Biochemist: A tryptophan stands out near the N-terminus of our target, a GIY-YIG nuclease family protein from Actinomycetes.

The target reads: MTPRLLRLRPWLIRALIPTDHIGTYLLYNGDGDLTYVGRSDTDIRRRLIRHSIDRQAEYFTYDIHHSVTSAFDVECALFHLHAGVLSNRLHPDKPDFHQAICIFCSIPQRRSKHS

The starting minibinder reads: SLKEFEKLLRNALSNPNDIELLEKAAEKFVQRYKSNPKKMKKYFKKFKDVLRKNASESLKDDVEEMLEDIESLMSFLGGFYSISQ

This is the structural model for those sequences.
């Protein structure tokens, strides 16, 4: 079964998403096209409500994560999978205080110590 | 219970011109019933009929959008319920 996209509305976000949770999300425009990938290391609910208030998208999907490393890995995967269509200007930021590596960008350089 | 559902509807329609009250009712409806798909389907029929009948004409499109969003969520939850049976 394929679920429909959820409209980016504060009441719906509040109904579905608890406060103070780590998560990843995808934003879609009014035509249903994917435009943005994001992550919150602290409160995905607040982040999505901000996007809704700023009218940055019409629809969204999300996932709750139990660690910032898991959320970063997923954000990186989605960013690289959809790079040709996203409006993101920059690669996902590493989470603070973690030795996280985007496996789609950097693994050979670190192992080889090239620069 | 039915009394709690009737109170939710009464609060939502205390000002039928106020979209924020309608949105708060939708939020509470989903929060209360999302873990019980059978009750959600049952009470959603009444929720929908009451809002369509009593919300102001100026909010009719907003109400239909909100009801459509609940239906989309119910389809997602209904799929989960079918798998778990």

Structural biologist: That is the target's W11, in a helix with R14, A15 and L16, after a loop carrying R4, R7 and R9. Binder helices 2 and 4 face this stretch. Every structure and binding change here is computed, with no measurement to confirm it.

Biochemist: What do the binder substitutions V30I and D69L do to predicted affinity?

Structural biologist: It falls. I30 adds W11 to its contact with A15, but L69 cannot keep aspartate's salt bridge to target R7, and binder E68 loses its own. Those lost charge pairs may outweigh the extra packing.

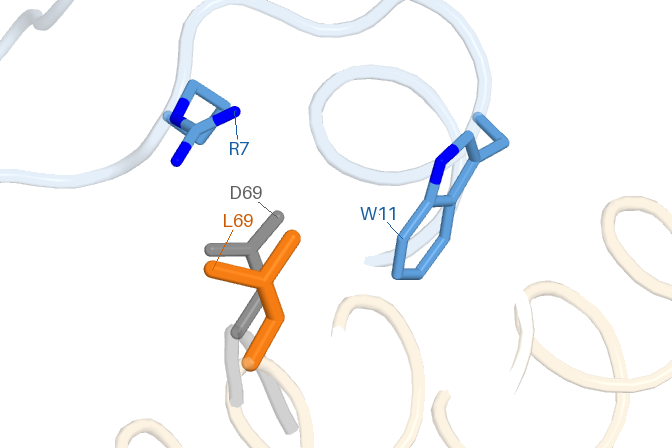
D69L beside target R7 and W11, with the old side chain gray, the new one orange and target residues blue. The close-ups each come from a single predicted structure, whose polar contacts are dashed; the text counts only contacts that most of the models share.

Biochemist: How do E27R and S72E affect the bound state?

Structural biologist: It is predicted to be destabilised. E72 gains a salt bridge to target R4, but R27 gives up W11 packing and replaces a bridge to target R14 with a like charge, the likelier culprit.

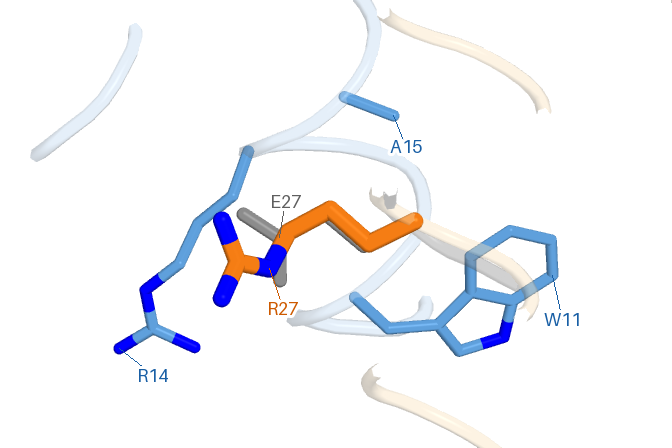
E27R with target W11, R14 and A15.

Biochemist: Is the E23V variant predicted to bind more strongly?

Structural biologist: No, more weakly. Both side chains lie against target W11, so contacts don't explain it. Perhaps branched valine suits helix 2 less well.

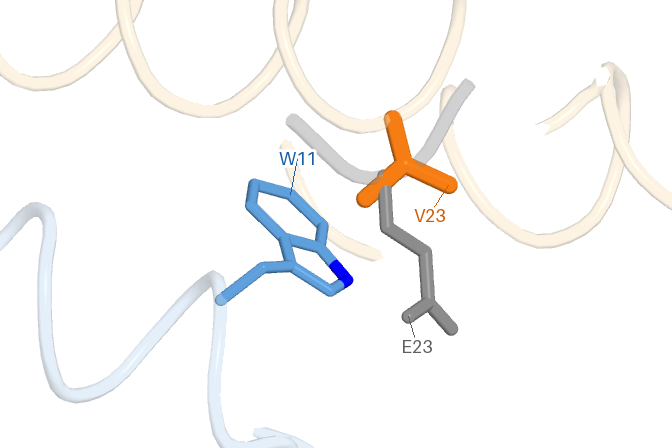
E23V beside target W11.

Biochemist: What happens to affinity with D69N?

Structural biologist: Predicted affinity drops. Asparagine still touches target R7 and W11, but the bridges from binder positions 68 and 69 to R7 disappear. With size nearly unchanged, charge seems to be what matters.

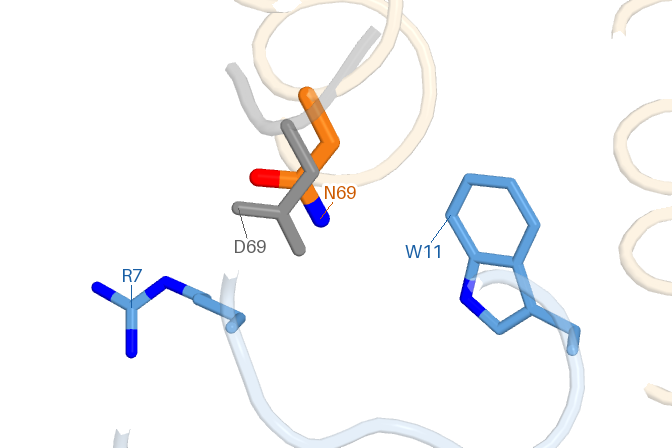
D69N with target R7 and W11.

Biochemist: What is the impact of S72N on the complex?

Structural biologist: The modelled complex is stabilised, and this becomes the current lead. Serine only grazed target R4 and asparagine makes no lasting contact, so the reason is unclear.

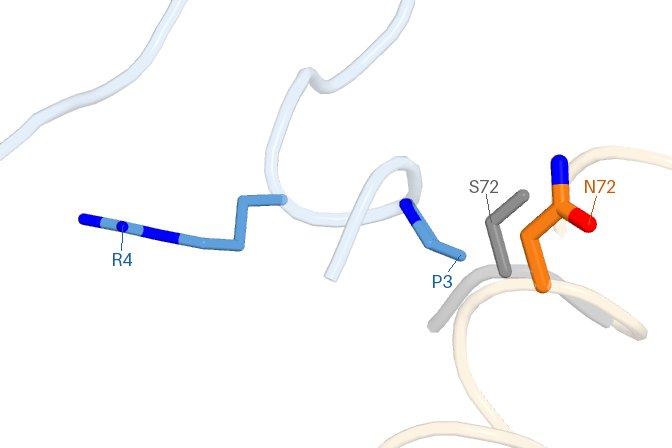
S72N near target P3 and R4.

Biochemist: Should E27L bind more strongly than that lead?

Structural biologist: No, it is predicted to bind more weakly. Leucine keeps contact with target R14 and A15 but loses W11 and the R14 bridge, while binder I70 also leaves W11. New packing by binder L73 and F76 apparently cannot compensate.

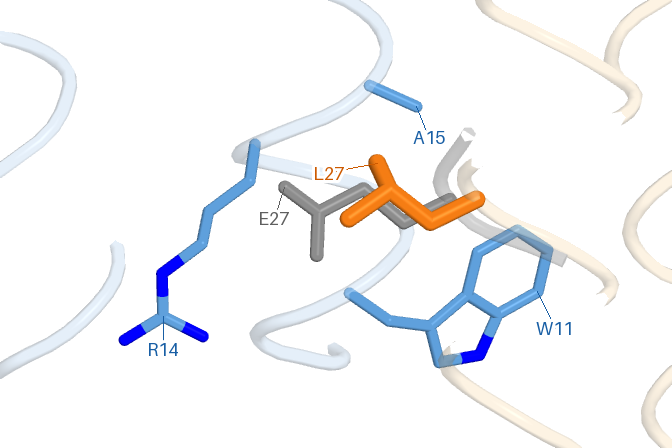
E27L with target W11, R14 and A15.

Biochemist: How does affinity respond to E65W with I70W?

Structural biologist: Computed affinity falls. W70 still meets target W11, but W65 forfeits bridges to target R7 and R9, and E68 loses R7 too. Although binder E23 picks up R9, the arginines have fewer acidic partners, which may explain the decline.

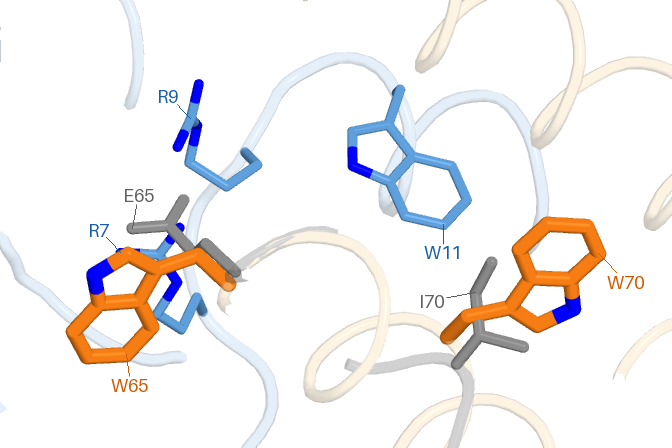
E65W and I70W with target R7, R9 and W11.

Biochemist: How does the bound state fare with E27M and I70F?

Structural biologist: It is greatly destabilised in the prediction. Both keep their packing partners, including target W11, but methionine cannot pair with R14's charge. Phenylalanine's bulk may also contribute; this step cannot separate them.

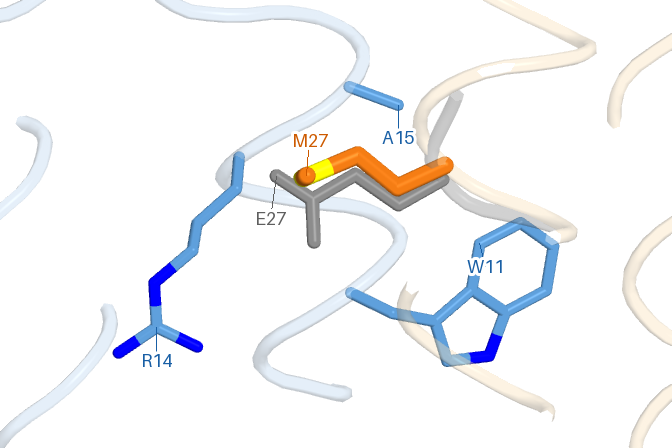
E27M with target W11, R14 and A15.

Biochemist: Do E23M and E27S strengthen predicted binding?

Structural biologist: No, it looks far weaker. M23 stays on target W11, but little S27 scarcely reaches W11 or A15 and loses R14. New contacts from binder V30 and K34 seem a poor exchange.

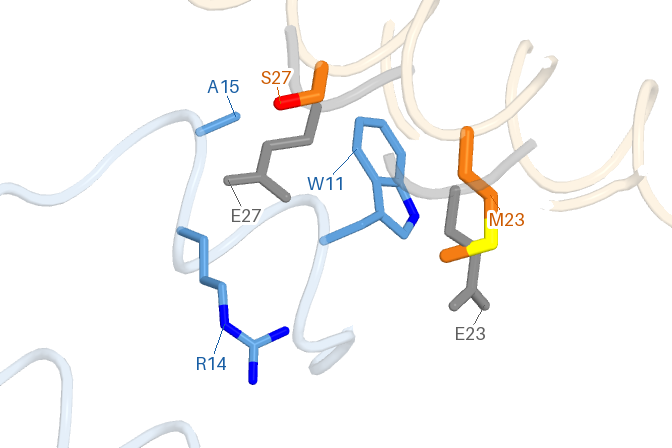
E27S and E23M with target W11, R14 and A15.

Biochemist: Describe the change in affinity from E23Q.

Structural biologist: Predicted affinity holds steady, and the lead stays. Glutamine rests on target W11 as glutamate did, suggesting that shape matters more than charge here.

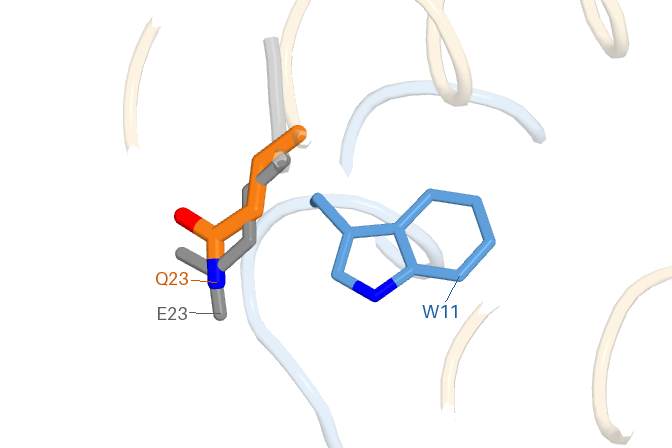
E23Q beside target W11.

Biochemist: What do L13I and F76H do to the bound state?

Structural biologist: It is predicted to be stabilised, so both join N72 in the current lead. Binder position 13 makes no persistent target contact either way. F76 had none in the previous lead, whereas H76 lies against target R4, and N72 now hydrogen-bonds to the backbone of target L5, though E65 loses its R7 bridge. A polar ring may suit this loop, but neither substitution is isolated.

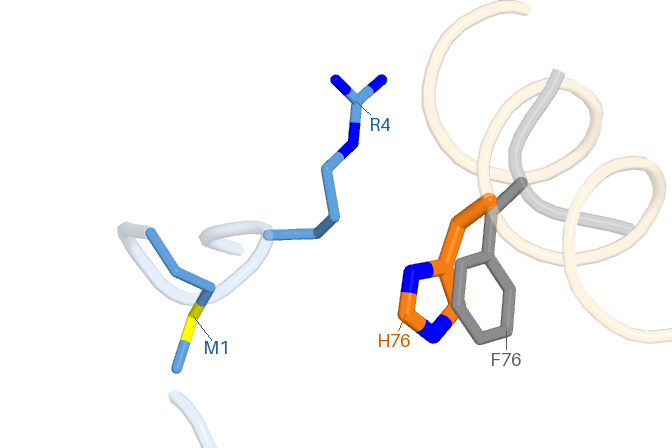
F76H with target M1 and R4.

Biochemist: Is E27D expected to bind more strongly?

Structural biologist: No, far more weakly. Aspartate keeps the R14 bridge and W11 contact but no longer packs against target R14 or A15. Binder Q31 loses its hold on both, and M66 leaves W11. Charge alone seems insufficient without glutamate's extra methylene.

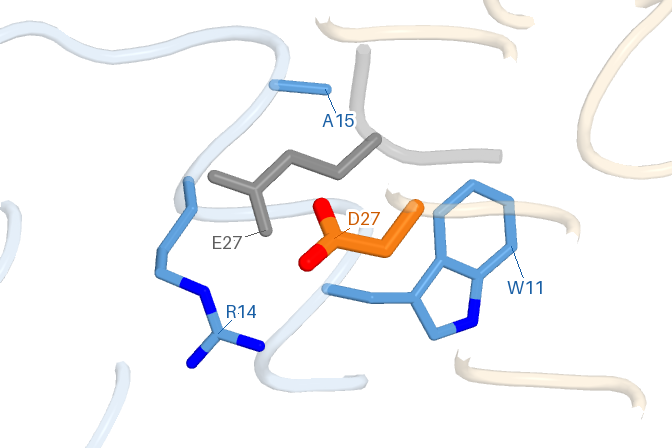
E27D with target W11, R14 and A15.

Biochemist: Where do E65Y and D69E take affinity?

Structural biologist: Sharply down, in the prediction. Y65 trades the salt bridge with target R9 for hydrogen bonds to R7, R9 and E58, while E69 keeps its R7 bridge. The binder shifts and N72 lets go of L5, so the larger side chains may disturb the fit.

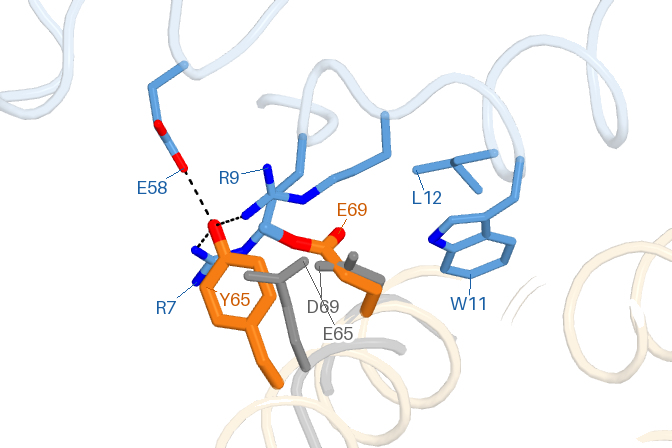
D69E and E65Y with target R7, R9, W11, L12 and E58.

Biochemist: How would you characterise the impact of S75G?

Structural biologist: The modelled bound state is about as stable, so S75 stays. Serine merely brushed target R4, so glycine probably gives up little.

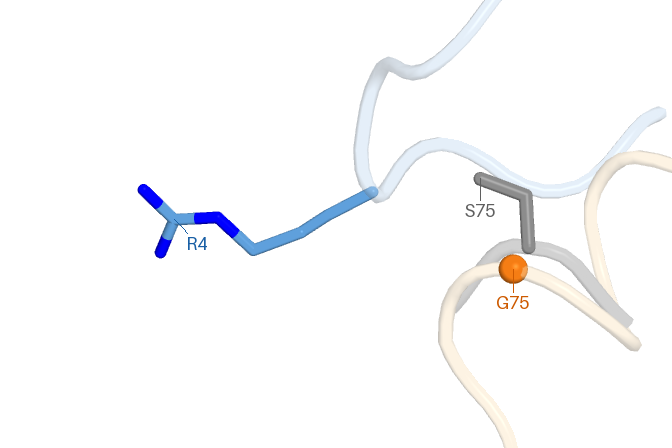
S75G near target R4.

Biochemist: Are M66E and E68F predicted to tighten binding?

Structural biologist: No, they appear to weaken it greatly. E66 hardly touches target W11, where methionine packed, and F68 abandons the R7 bridge. Binder Q31, N72 and H76 lose contacts too. Removing both a nonpolar contact and a charge pair is the likely cost.

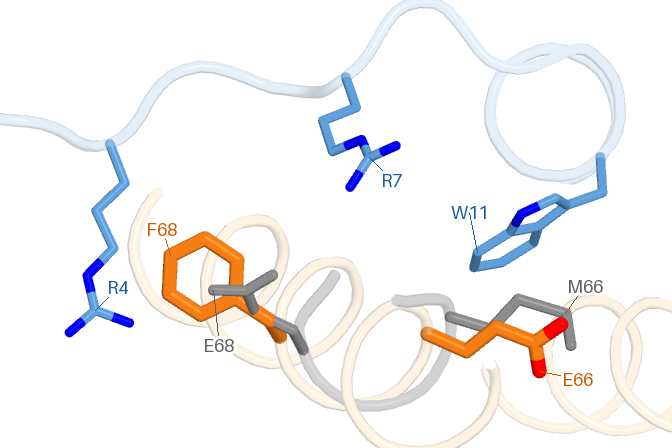
M66E and E68F with target R4, R7 and W11.

Biochemist: What does K38S do to affinity?

Structural biologist: Predicted affinity barely moves, and the lead is unchanged. Neither side chain at this helix 3 position engages the target, though N72's bond to L5 drops out.

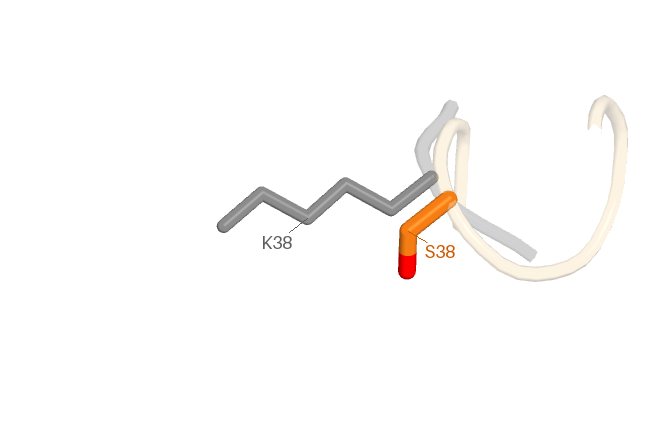
K38S, with no target residue close enough to draw.

Biochemist: And how do D49S and M66I affect the bound state?

Structural biologist: Its predicted stability is essentially unaltered, so neither is kept. Position 49 is off the interface, and I66 packs against target W11 as methionine did, suggesting another nonpolar side chain can serve.

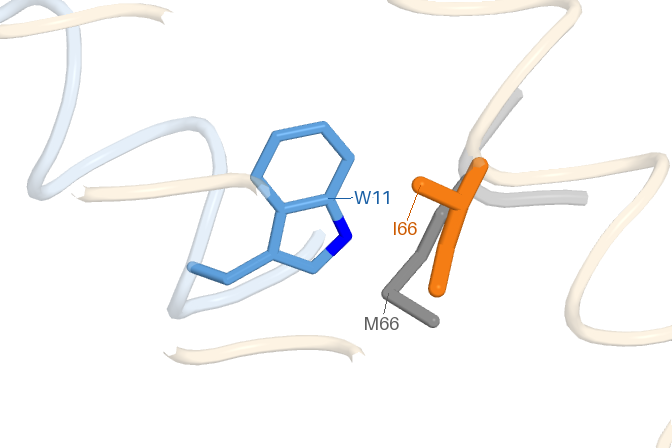
M66I beside target W11.

Biochemist: Which design comes out best overall?

Structural biologist: The one carrying L13I, S72N and F76H, predicted to bind far better than the start, with a confidently modelled interface.

Its sequence is: SLKEFEKLLRNAISNPNDIELLEKAAEKFVQRYKSNPKKMKKYFKKFKDVLRKNASESLKDDVEEMLEDIENLMSHLGGFYSISQ

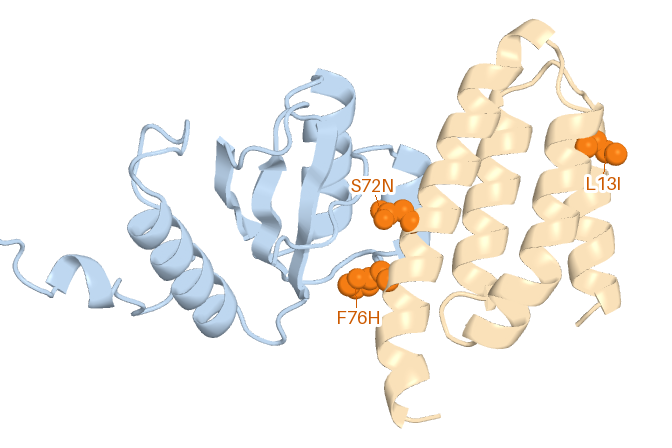
The final complex, target pale blue and binder pale orange, with side chains that differ from the start as orange spheres.

Biochemist: So what does this target want from a binder?

Structural biologist: The predictions favor enclosing its W11 with binder E23, A26, E27, M66, D69 and I70, while acids meet its arginines: E27 for R14, E68 and D69 for R7, and E65 for R9. Position 27 appears to need glutamate's length as well as its charge. Position 23 tolerates glutamine, and 66 seems to accept isoleucine.

Around that core, binder V30 and L73 give nonpolar contact with target A15 and L16, while Q31 and K34 hydrogen-bond to the target's backbone. At the loop, the predictions favor polar N72 by L5 and H76 against R4.

They argue against neutralising the acids that pair with arginines, shortening E27 or putting valine at 23. Aromatics at 65, 68 or 70 and an acid at 66 also look unfavorable, though those appear only in paired substitutions.